User: The target is a VapC family toxin from a Sphingomonas type II toxin-antitoxin system, possibly just one domain of it: MAYLLDTHALIWWWLQDPKLSQAAEDAIASRAARVFVSPISAFEIALKVRQSRLAAMAEPLRQFEDAVAADGMTHLPLRHDHCRTAGLMESEHRDPFDRLIAAQGLTEGLIVITKDPQFAAFGCETLW

The starting design is a 63-residue minibinder: SKAAELFLALELARRLYKTVRKTGDKEALEAYIKFIEENSDKFSKSARKALKRRAERLKKELV

Computed backbone of the complex, before any changes:
């Protein structure tokens, strides 16, 4: 199974936060799973850290690439087709970062690990 | 730093948890439980609760 984490799922996994569902935890920790992380999540975490809304993530932000690799997760590069797909989504006034992650999931055929029902509304297959 | 020590402890906890899930080894489970107990003061209350819940689930799966 191949998964893409939304930003909150990544944060809650790294911080061992109980808001992470058991199904999400099992998928991320699964031996057979391939788990992908978007650079959009690094950007969203950076914004929250800069705004003093997520101080606990300042350290993993500083070493983001290595932290992803240390968890055995794979970086999913952002491509032009991801961006075009996200820009054409009907929910223009919604969070553009969620649109970009959703577009990556759709284009790459990944199940998005997310609590946010908006990802299913974008057409993603989701897990929570 | 304090923040670096916390993140390292969380990273090691995640690695130990994944090792127990991968191997099913009771010695690995004991190492996980011991690590959480020895480093309990580094974790937030909510993180400790989640880490302990995972330990209890693993005990049931391995027994």
């Amino acid at each position: 199974m191949a998964y893409l984490l939304d930003t909150h799922a990544l944060i809650w996994w790294w911080l061992q936060d109980p808001k992470l569902s058991q199904a999400a935890e099992d998928a991320i920790a699964s031996r057979a799973a391939r788990v992908f992380v978007s650079p959009i999540s690094a950007f969203e975490i950076a914004l929250k850290v800069r705004q003093s809304r997520l101080a606990a993530m300042a350290e993993p932000l500083r070493q983001f690439e290595d932290a992803v690799a240390a968890d055995g997760m794979t970086h999913l590069p952002l491509r032009h087709d991801h961006c075009r797909t996200a820009g054409l989504m009907e929910s223009e006034h919604r969070d553009p970062f969620d649109r970009l992650i959703a577009a990556q999931g759709l284009t790459e055929g990944l199940i998005v690990i997310t609590k946010d029902p908006q990802f299913a509304a974008f057409g993603c297959e989701t897990l929570w | 730093s304090k923040a670096a020590e916390l993140f390292l402890a969380l990273e090691l906890a995640r690695r130990l948890y994944k090792t127990v899930r991968k191997t099913g080894d009771k010695e690995a489970l004991e190492a996980y439980i011991k690590f959480i107990e020895e480093n309990s003061d580094k974790f937030s209350k909510s993180a400790r609760k989640a880490l302990k819940r995972r330990a209890e689930r693993l005990k049931k799966e391995l027994v």

Where do they meet?

Model: Binder helices 1 and 3 cover a site that includes the target's W13, W14 and L15, its loop from Q16 to P18, and its acidic E25, D26, E59 and D71. All structures and effects on binding described here are computed predictions, not laboratory measurements. Each variant builds on the working design, meaning the best so far.

User: Could R21Y weaken the interaction with the target?

Model: Yes, it is predicted to weaken it. R21, on binder helix 1, forms a salt bridge with the target's D26 and rests against its A29. The tyrosine variant cannot be placed reliably, so its contacts are unknown, but losing the positive charge beside D26 is a plausible cause.

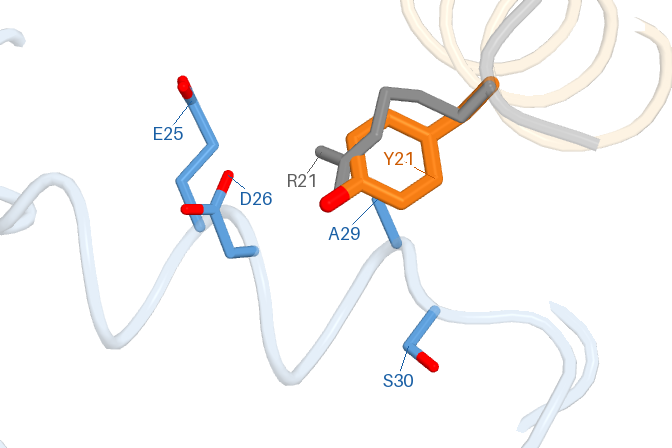
R21Y is shown with the old side chain in gray, the new one in orange, and target residues E25, D26, A29 and S30 in blue. The close-ups each come from a single predicted structure, whose polar contacts are dashed; the text goes by what most predictions agree on, which may be fewer bonds.

User: True or false: R14K would cost the binder some of its binding.

Model: True, the prediction is that binding drops. From helix 1, R14 lies against the target's W13, W14, Q16 and D71, hydrogen bonding to the W14 backbone and forming a salt bridge with D71. Lysine keeps the charge yet gives no dependable binding arrangement, suggesting that arginine's flat, hydrogen-bonding guanidinium group matters too.

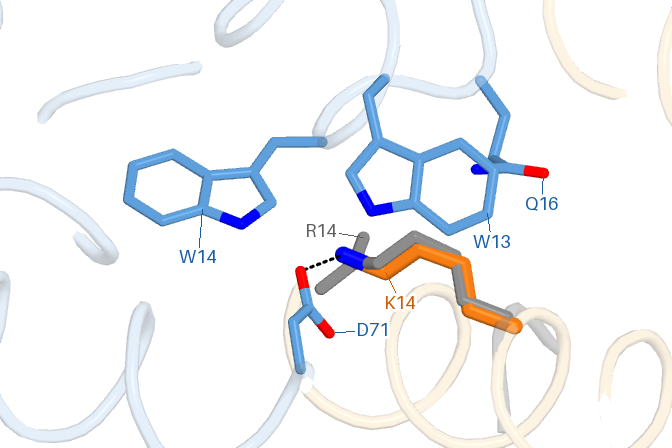
R14K is shown among target residues W13, W14, Q16 and D71.

User: Would you expect R57Y to destabilise the complex?

Model: Yes, the modelled complex is less stable. R57, on helix 3, touches the target's Q22 and makes a salt bridge with its D26. Tyrosine keeps the Q22 contact and hydrogen bonds to D26, but that neutral bond apparently falls short of a charge pair.

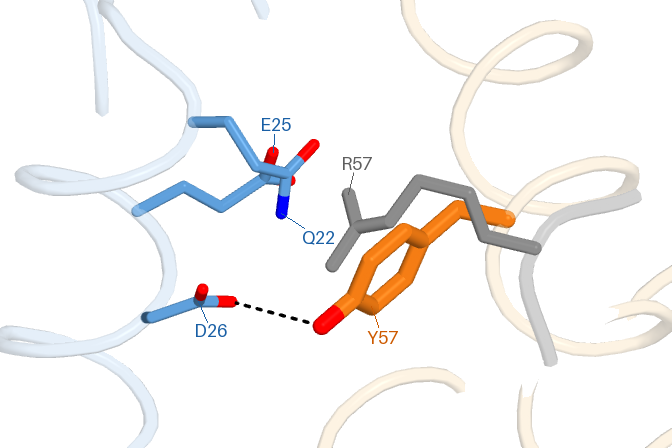
R57Y appears beside target residues Q22, E25 and D26.

User: Does the R14F variant bind less or more avidly than the working design?

Model: Far less avidly, by prediction, and its position on the target is uncertain. An aromatic ring might seem suited to the target's W13 and W14, but phenylalanine can supply neither arginine's hydrogen bond to the W14 backbone nor its salt bridge with D71.

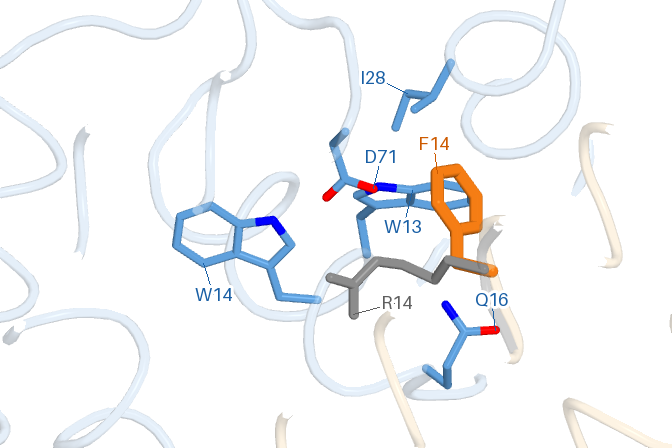
R14F is laid onto the earlier design's pose, with target residues W13, W14, Q16, I28 and D71.

User: Could R57L weaken the interaction?

Model: Yes, a large weakening is predicted, with no trustworthy placement of the binder. Arginine pairs with the target's D26 and tyrosine at least hydrogen bonds to it, whereas leucine can do neither. That order suggests the position needs a polar partner for D26, preferably a positive one.

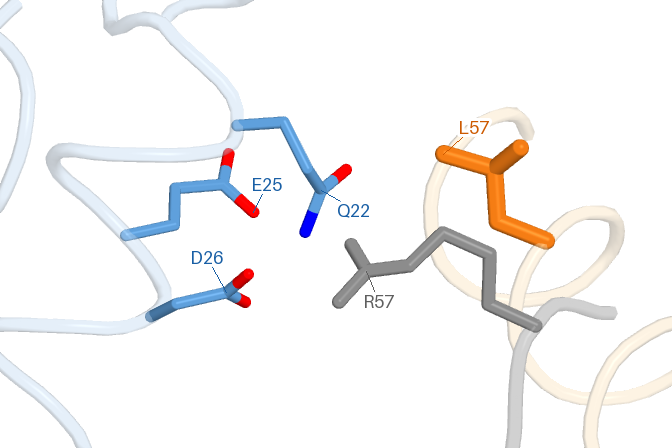
R57L is shown near target residues Q22, E25 and D26.

User: True or false: R14I would cost the binder some binding.

Model: True, and the computed loss is large. The new contacts are unresolved, but short, branched isoleucine cannot reproduce arginine's polar links to the target's W14 and D71. Since lysine costs less than either hydrophobic replacement, both charge and shape probably count here.

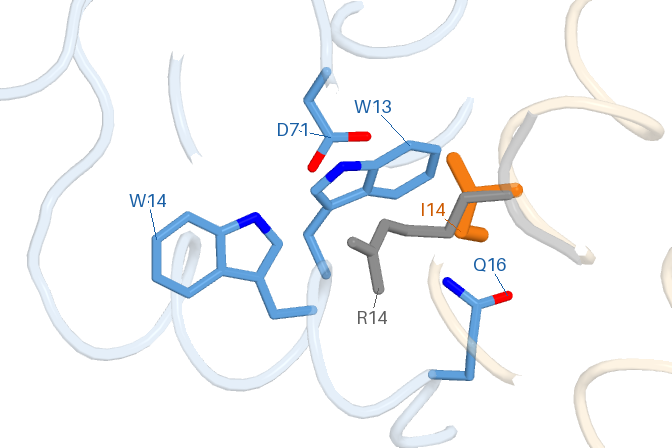
R14I is overlaid on the earlier design's pose, beside target residues W13, W14, Q16 and D71.

User: Would you expect A47E to destabilise the complex?

Model: Yes, lower stability is expected. A47, on helix 3, only grazes the target's L15 and Q16. The variant has no reliable docked position, so contacts cannot explain the loss, though an added negative charge may be unwelcome at this acidic site.

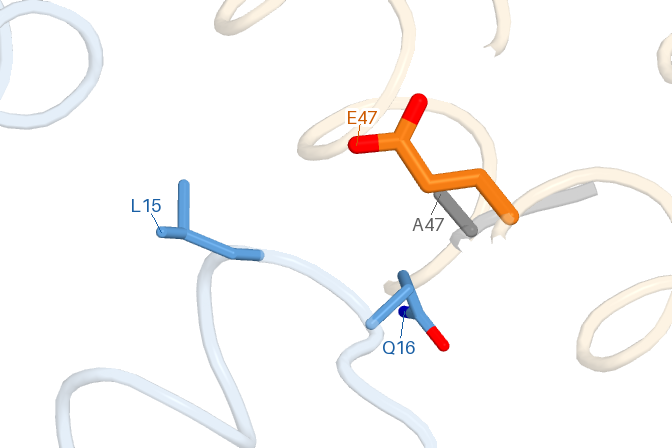
A47E is shown next to target residues L15 and Q16.

User: Does the A50T variant bind less or more avidly than the working design?

Model: More avidly, according to the prediction. On helix 3, A50 rests against the target's P18, while threonine sits against its Q16 and hydrogen bonds to that residue's backbone. Two further hydrogen bonds appear, from the binder's L10 backbone to target Q16 and from binder R53 to target Q22. A small hydroxyl-bearing side chain seems to suit the exposed backbone of this loop. A50T joins the working design.

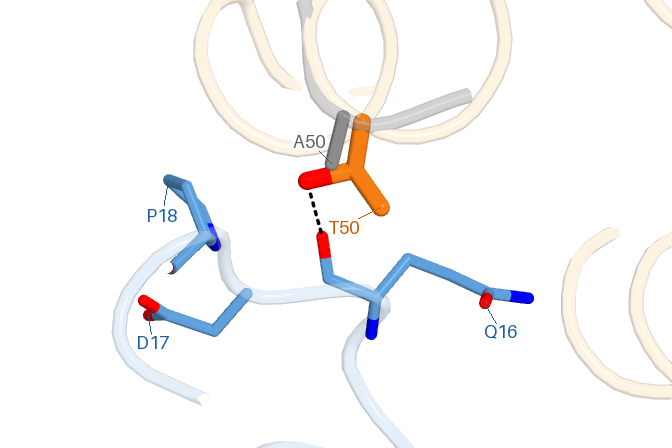
A50T appears alongside target residues Q16, D17 and P18.

User: Could K18E weaken the interaction?

Model: Yes, it is predicted to weaken it greatly. In the working design, K18 on helix 1 contacts the target's W13 and A29, and engages its D71 through both a backbone hydrogen bond and a salt bridge. Where the variant sits is unclear, but glutamate would presumably turn the attraction to D71 into repulsion.

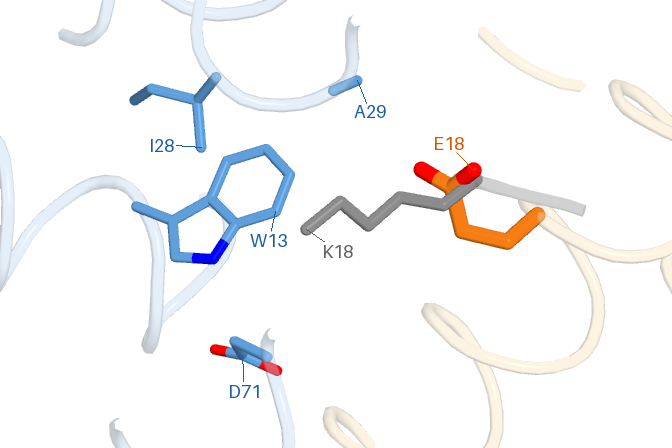
K18E is shown with target residues W13, I28, A29 and D71.

User: True or false: F7W would cost the binder some binding.

Model: False; predicted binding rises sharply. F7, on helix 1 of the working design, lies against the target's E59, P60 and A67. Tryptophan keeps the first two and exchanges A67 for the target's W14, so its larger ring may fill this patch better. The gain comes even though binder L10 loses its packing against target Q16 and binder R54 loses its hydrogen bond to it. The working design becomes F7W/A50T.

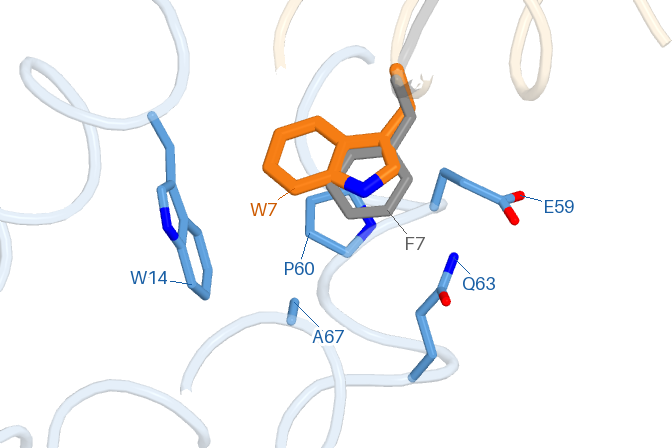
F7W is shown among target residues W14, E59, P60, Q63 and A67.

User: On this background, would you expect A47E to destabilise the complex?

Model: Yes, the computed complex is again less stable. Like alanine, glutamate only brushes the target's L15 and Q16. The binder's L10 and L51 gain contact with target Q16, and its Y17 with target A29, so the contacts leave the loss unexplained. Charge remains a possible reason.

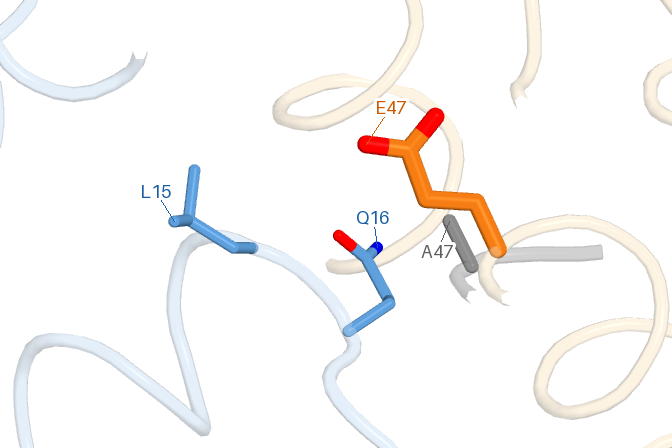
A47E appears beside target residues L15 and Q16.

User: Does the A4K variant bind less or more avidly than the working design?

Model: About equally avidly, in the prediction. A4, early in helix 1, scarcely reaches the target's E59. Lysine lies against it but forms no salt bridge, which may be why the extra contact brings no clear benefit. The working design keeps A4.

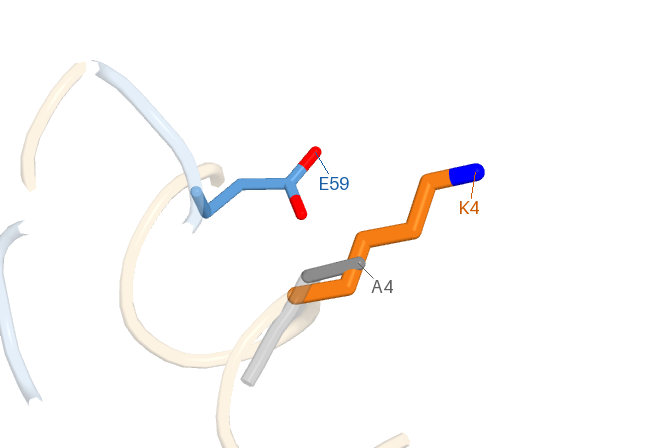
A4K is shown with target residue E59.

User: Could K18E weaken the interaction now that the binder has W7?

Model: Yes, the predicted weakening is still large. Lysine contacts the target's W13 and A29 and hydrogen bonds to its D71 backbone, whereas glutamate retains only a faint touch on W13. Around target Q16, binder L10 gains packing and R54 a hydrogen bond, while R14 loses contact. Glutamate cannot donate lysine's hydrogen bond, and W7 apparently does not make up for the reversed charge.

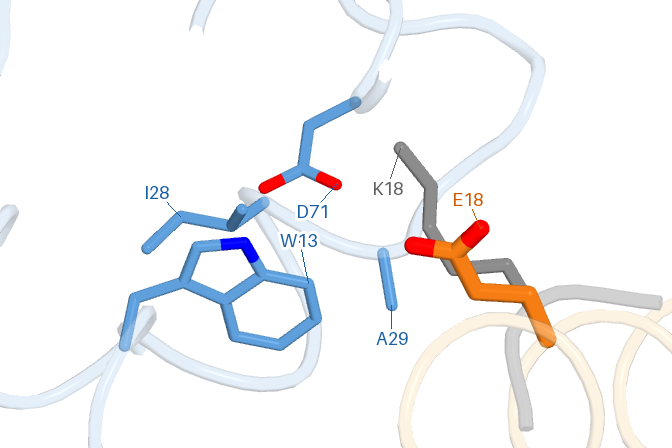
K18E appears among target residues W13, I28, A29 and D71.

User: True or false: T50Q would cost the binder some binding.

Model: True, modelled binding falls. Glutamine spreads across the target's Q16, D17 and P18 and hydrogen bonds to its E25, but gives up threonine's bond to the Q16 backbone. Target Q16 also loses its bond to the binder's L10 backbone and its contact with R14, while gaining packing from L10 and L51 and a bond from R54. Threonine's close fit to the loop seems worth more than a longer reach.

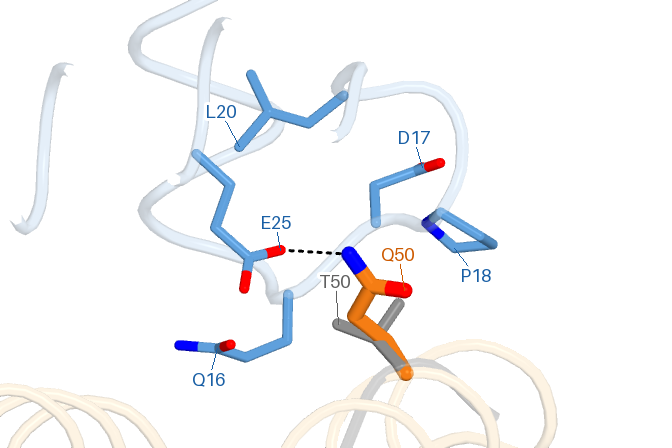
T50Q is shown with target residues Q16, D17, P18, L20 and E25.

User: Would you expect R54K to destabilise the complex?

Model: No, predicted stability stays about the same. Either side chain reaches from helix 3 to lie against the target's E25 and form a salt bridge, so positive charge may be the main requirement. Lysine adds a hydrogen bond to target Q16, which loses its links to the binder's L10 backbone and R14. The working design retains R54.

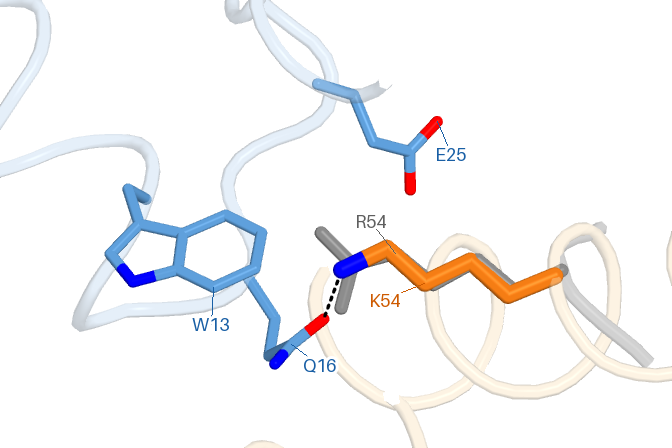
R54K appears near target residues W13, Q16 and E25.

User: Does the L10M variant bind less or more avidly than the working design?

Model: It is expected to bind about as avidly. Methionine, on helix 1, preserves leucine's contact with target L15 and the hydrogen bond from its own backbone to target Q16. It also settles against Q16, as does binder L51, and binder Y17 meets target A29. Either hydrophobic side chain appears adequate, and L10 stays.

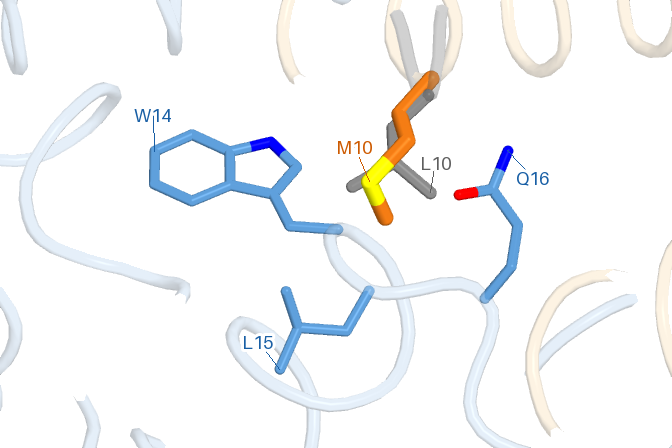
L10M is shown beside target residues W14, L15 and Q16.

User: Could A47V weaken the interaction?

Model: Unlikely; predicted binding is similar. Valine, like alanine, makes only glancing contact with the target's L15 and Q16, while binder R54 gains a hydrogen bond to Q16. A little extra bulk seems tolerable, which points to charge or length as glutamate's problem here. The working design keeps A47.

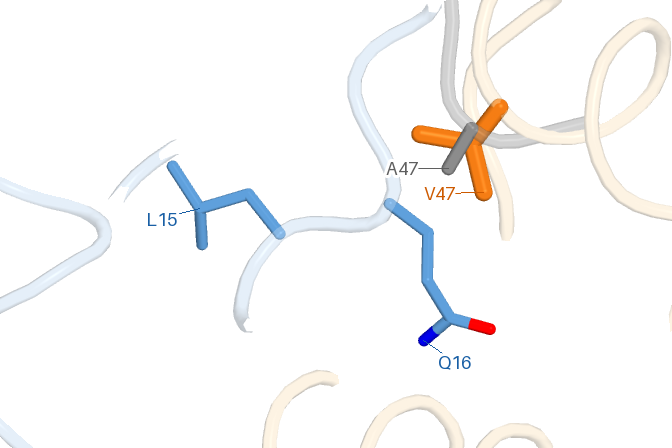
A47V is shown near target residues L15 and Q16.

User: True or false: R15Q would cost the binder some binding.

Model: True, a loss is predicted. At this helix 1 position, both arginine and glutamine hardly reach the target's A70, so direct contacts explain little. Binder K18 does lose its contact with target A29, and removing a positive charge may reduce attraction to the acidic surface.

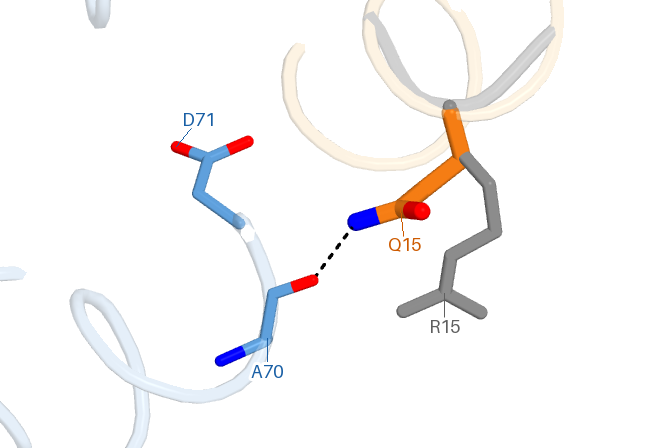
R15Q appears with target residues A70 and D71.

User: Would you expect R21H to destabilise the complex?

Model: Yes, the modelled complex is destabilised. Histidine keeps arginine's contact with the target's A29 but loses the salt bridge to its D26. Being shorter and mostly neutral, it probably lacks the same charge pairing that tyrosine lacks here.

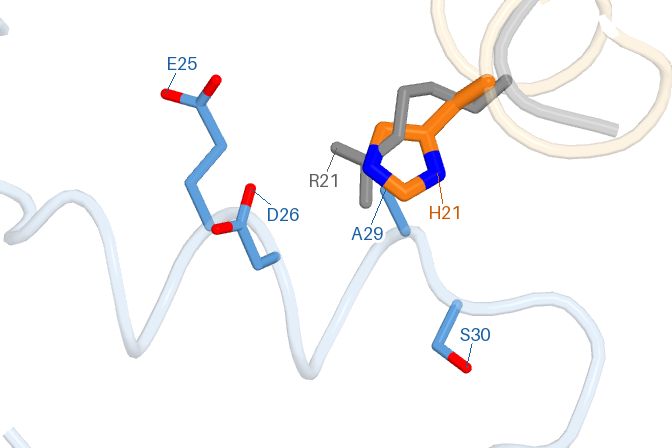
R21H is shown beside target residues E25, D26, A29 and S30.

User: Which design is best overall?

Model: F7W/A50T, which has a confidently modelled interface and is predicted to bind far better than the start: SKAAELWLALELARRLYKTVRKTGDKEALEAYIKFIEENSDKFSKSARKTLKRRAERLKKELV

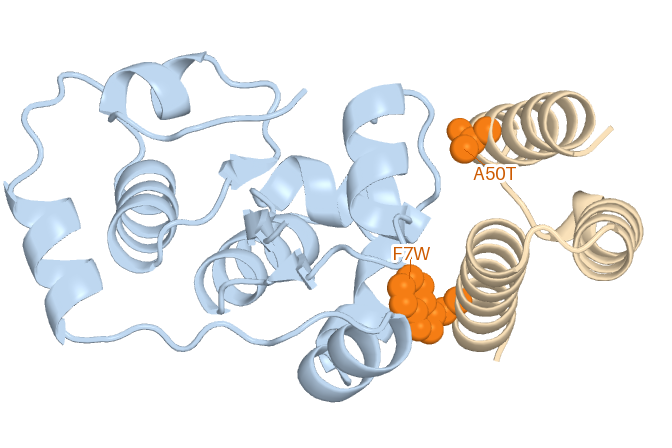
The whole final complex shows the target in pale blue and the binder in pale orange, with the side chains changed by F7W/A50T as orange spheres.

User: What does this target want from a binder?

Model: The predictions favor tryptophan at binder position 7, against the target's W14, E59 and P60, and threonine at position 50, bonded to the target's Q16 backbone. Both the smaller alanine and the longer glutamine fare worse at 50.

They also favor positive side chains facing the target's acids: binder R14 and K18 at D71, R21 and R57 at D26, and R53 and R54 at E25. Position 14 prefers arginine even over lysine, while 54 accepts either. Binder position 10 takes leucine or methionine against target L15. The binder's Y17 and R53 make polar contacts, but no variant tests their worth.

The changes to avoid, on these predictions, are neutral replacements for the binder's arginines at 14, 15, 21 and 57, especially purely hydrophobic ones at 14 and 57, and glutamate at 18 or 47. Extra contacts alone do not reliably improve predicted binding; matched charges, backbone hydrogen bonds and a well-fitted aromatic ring appear to matter more.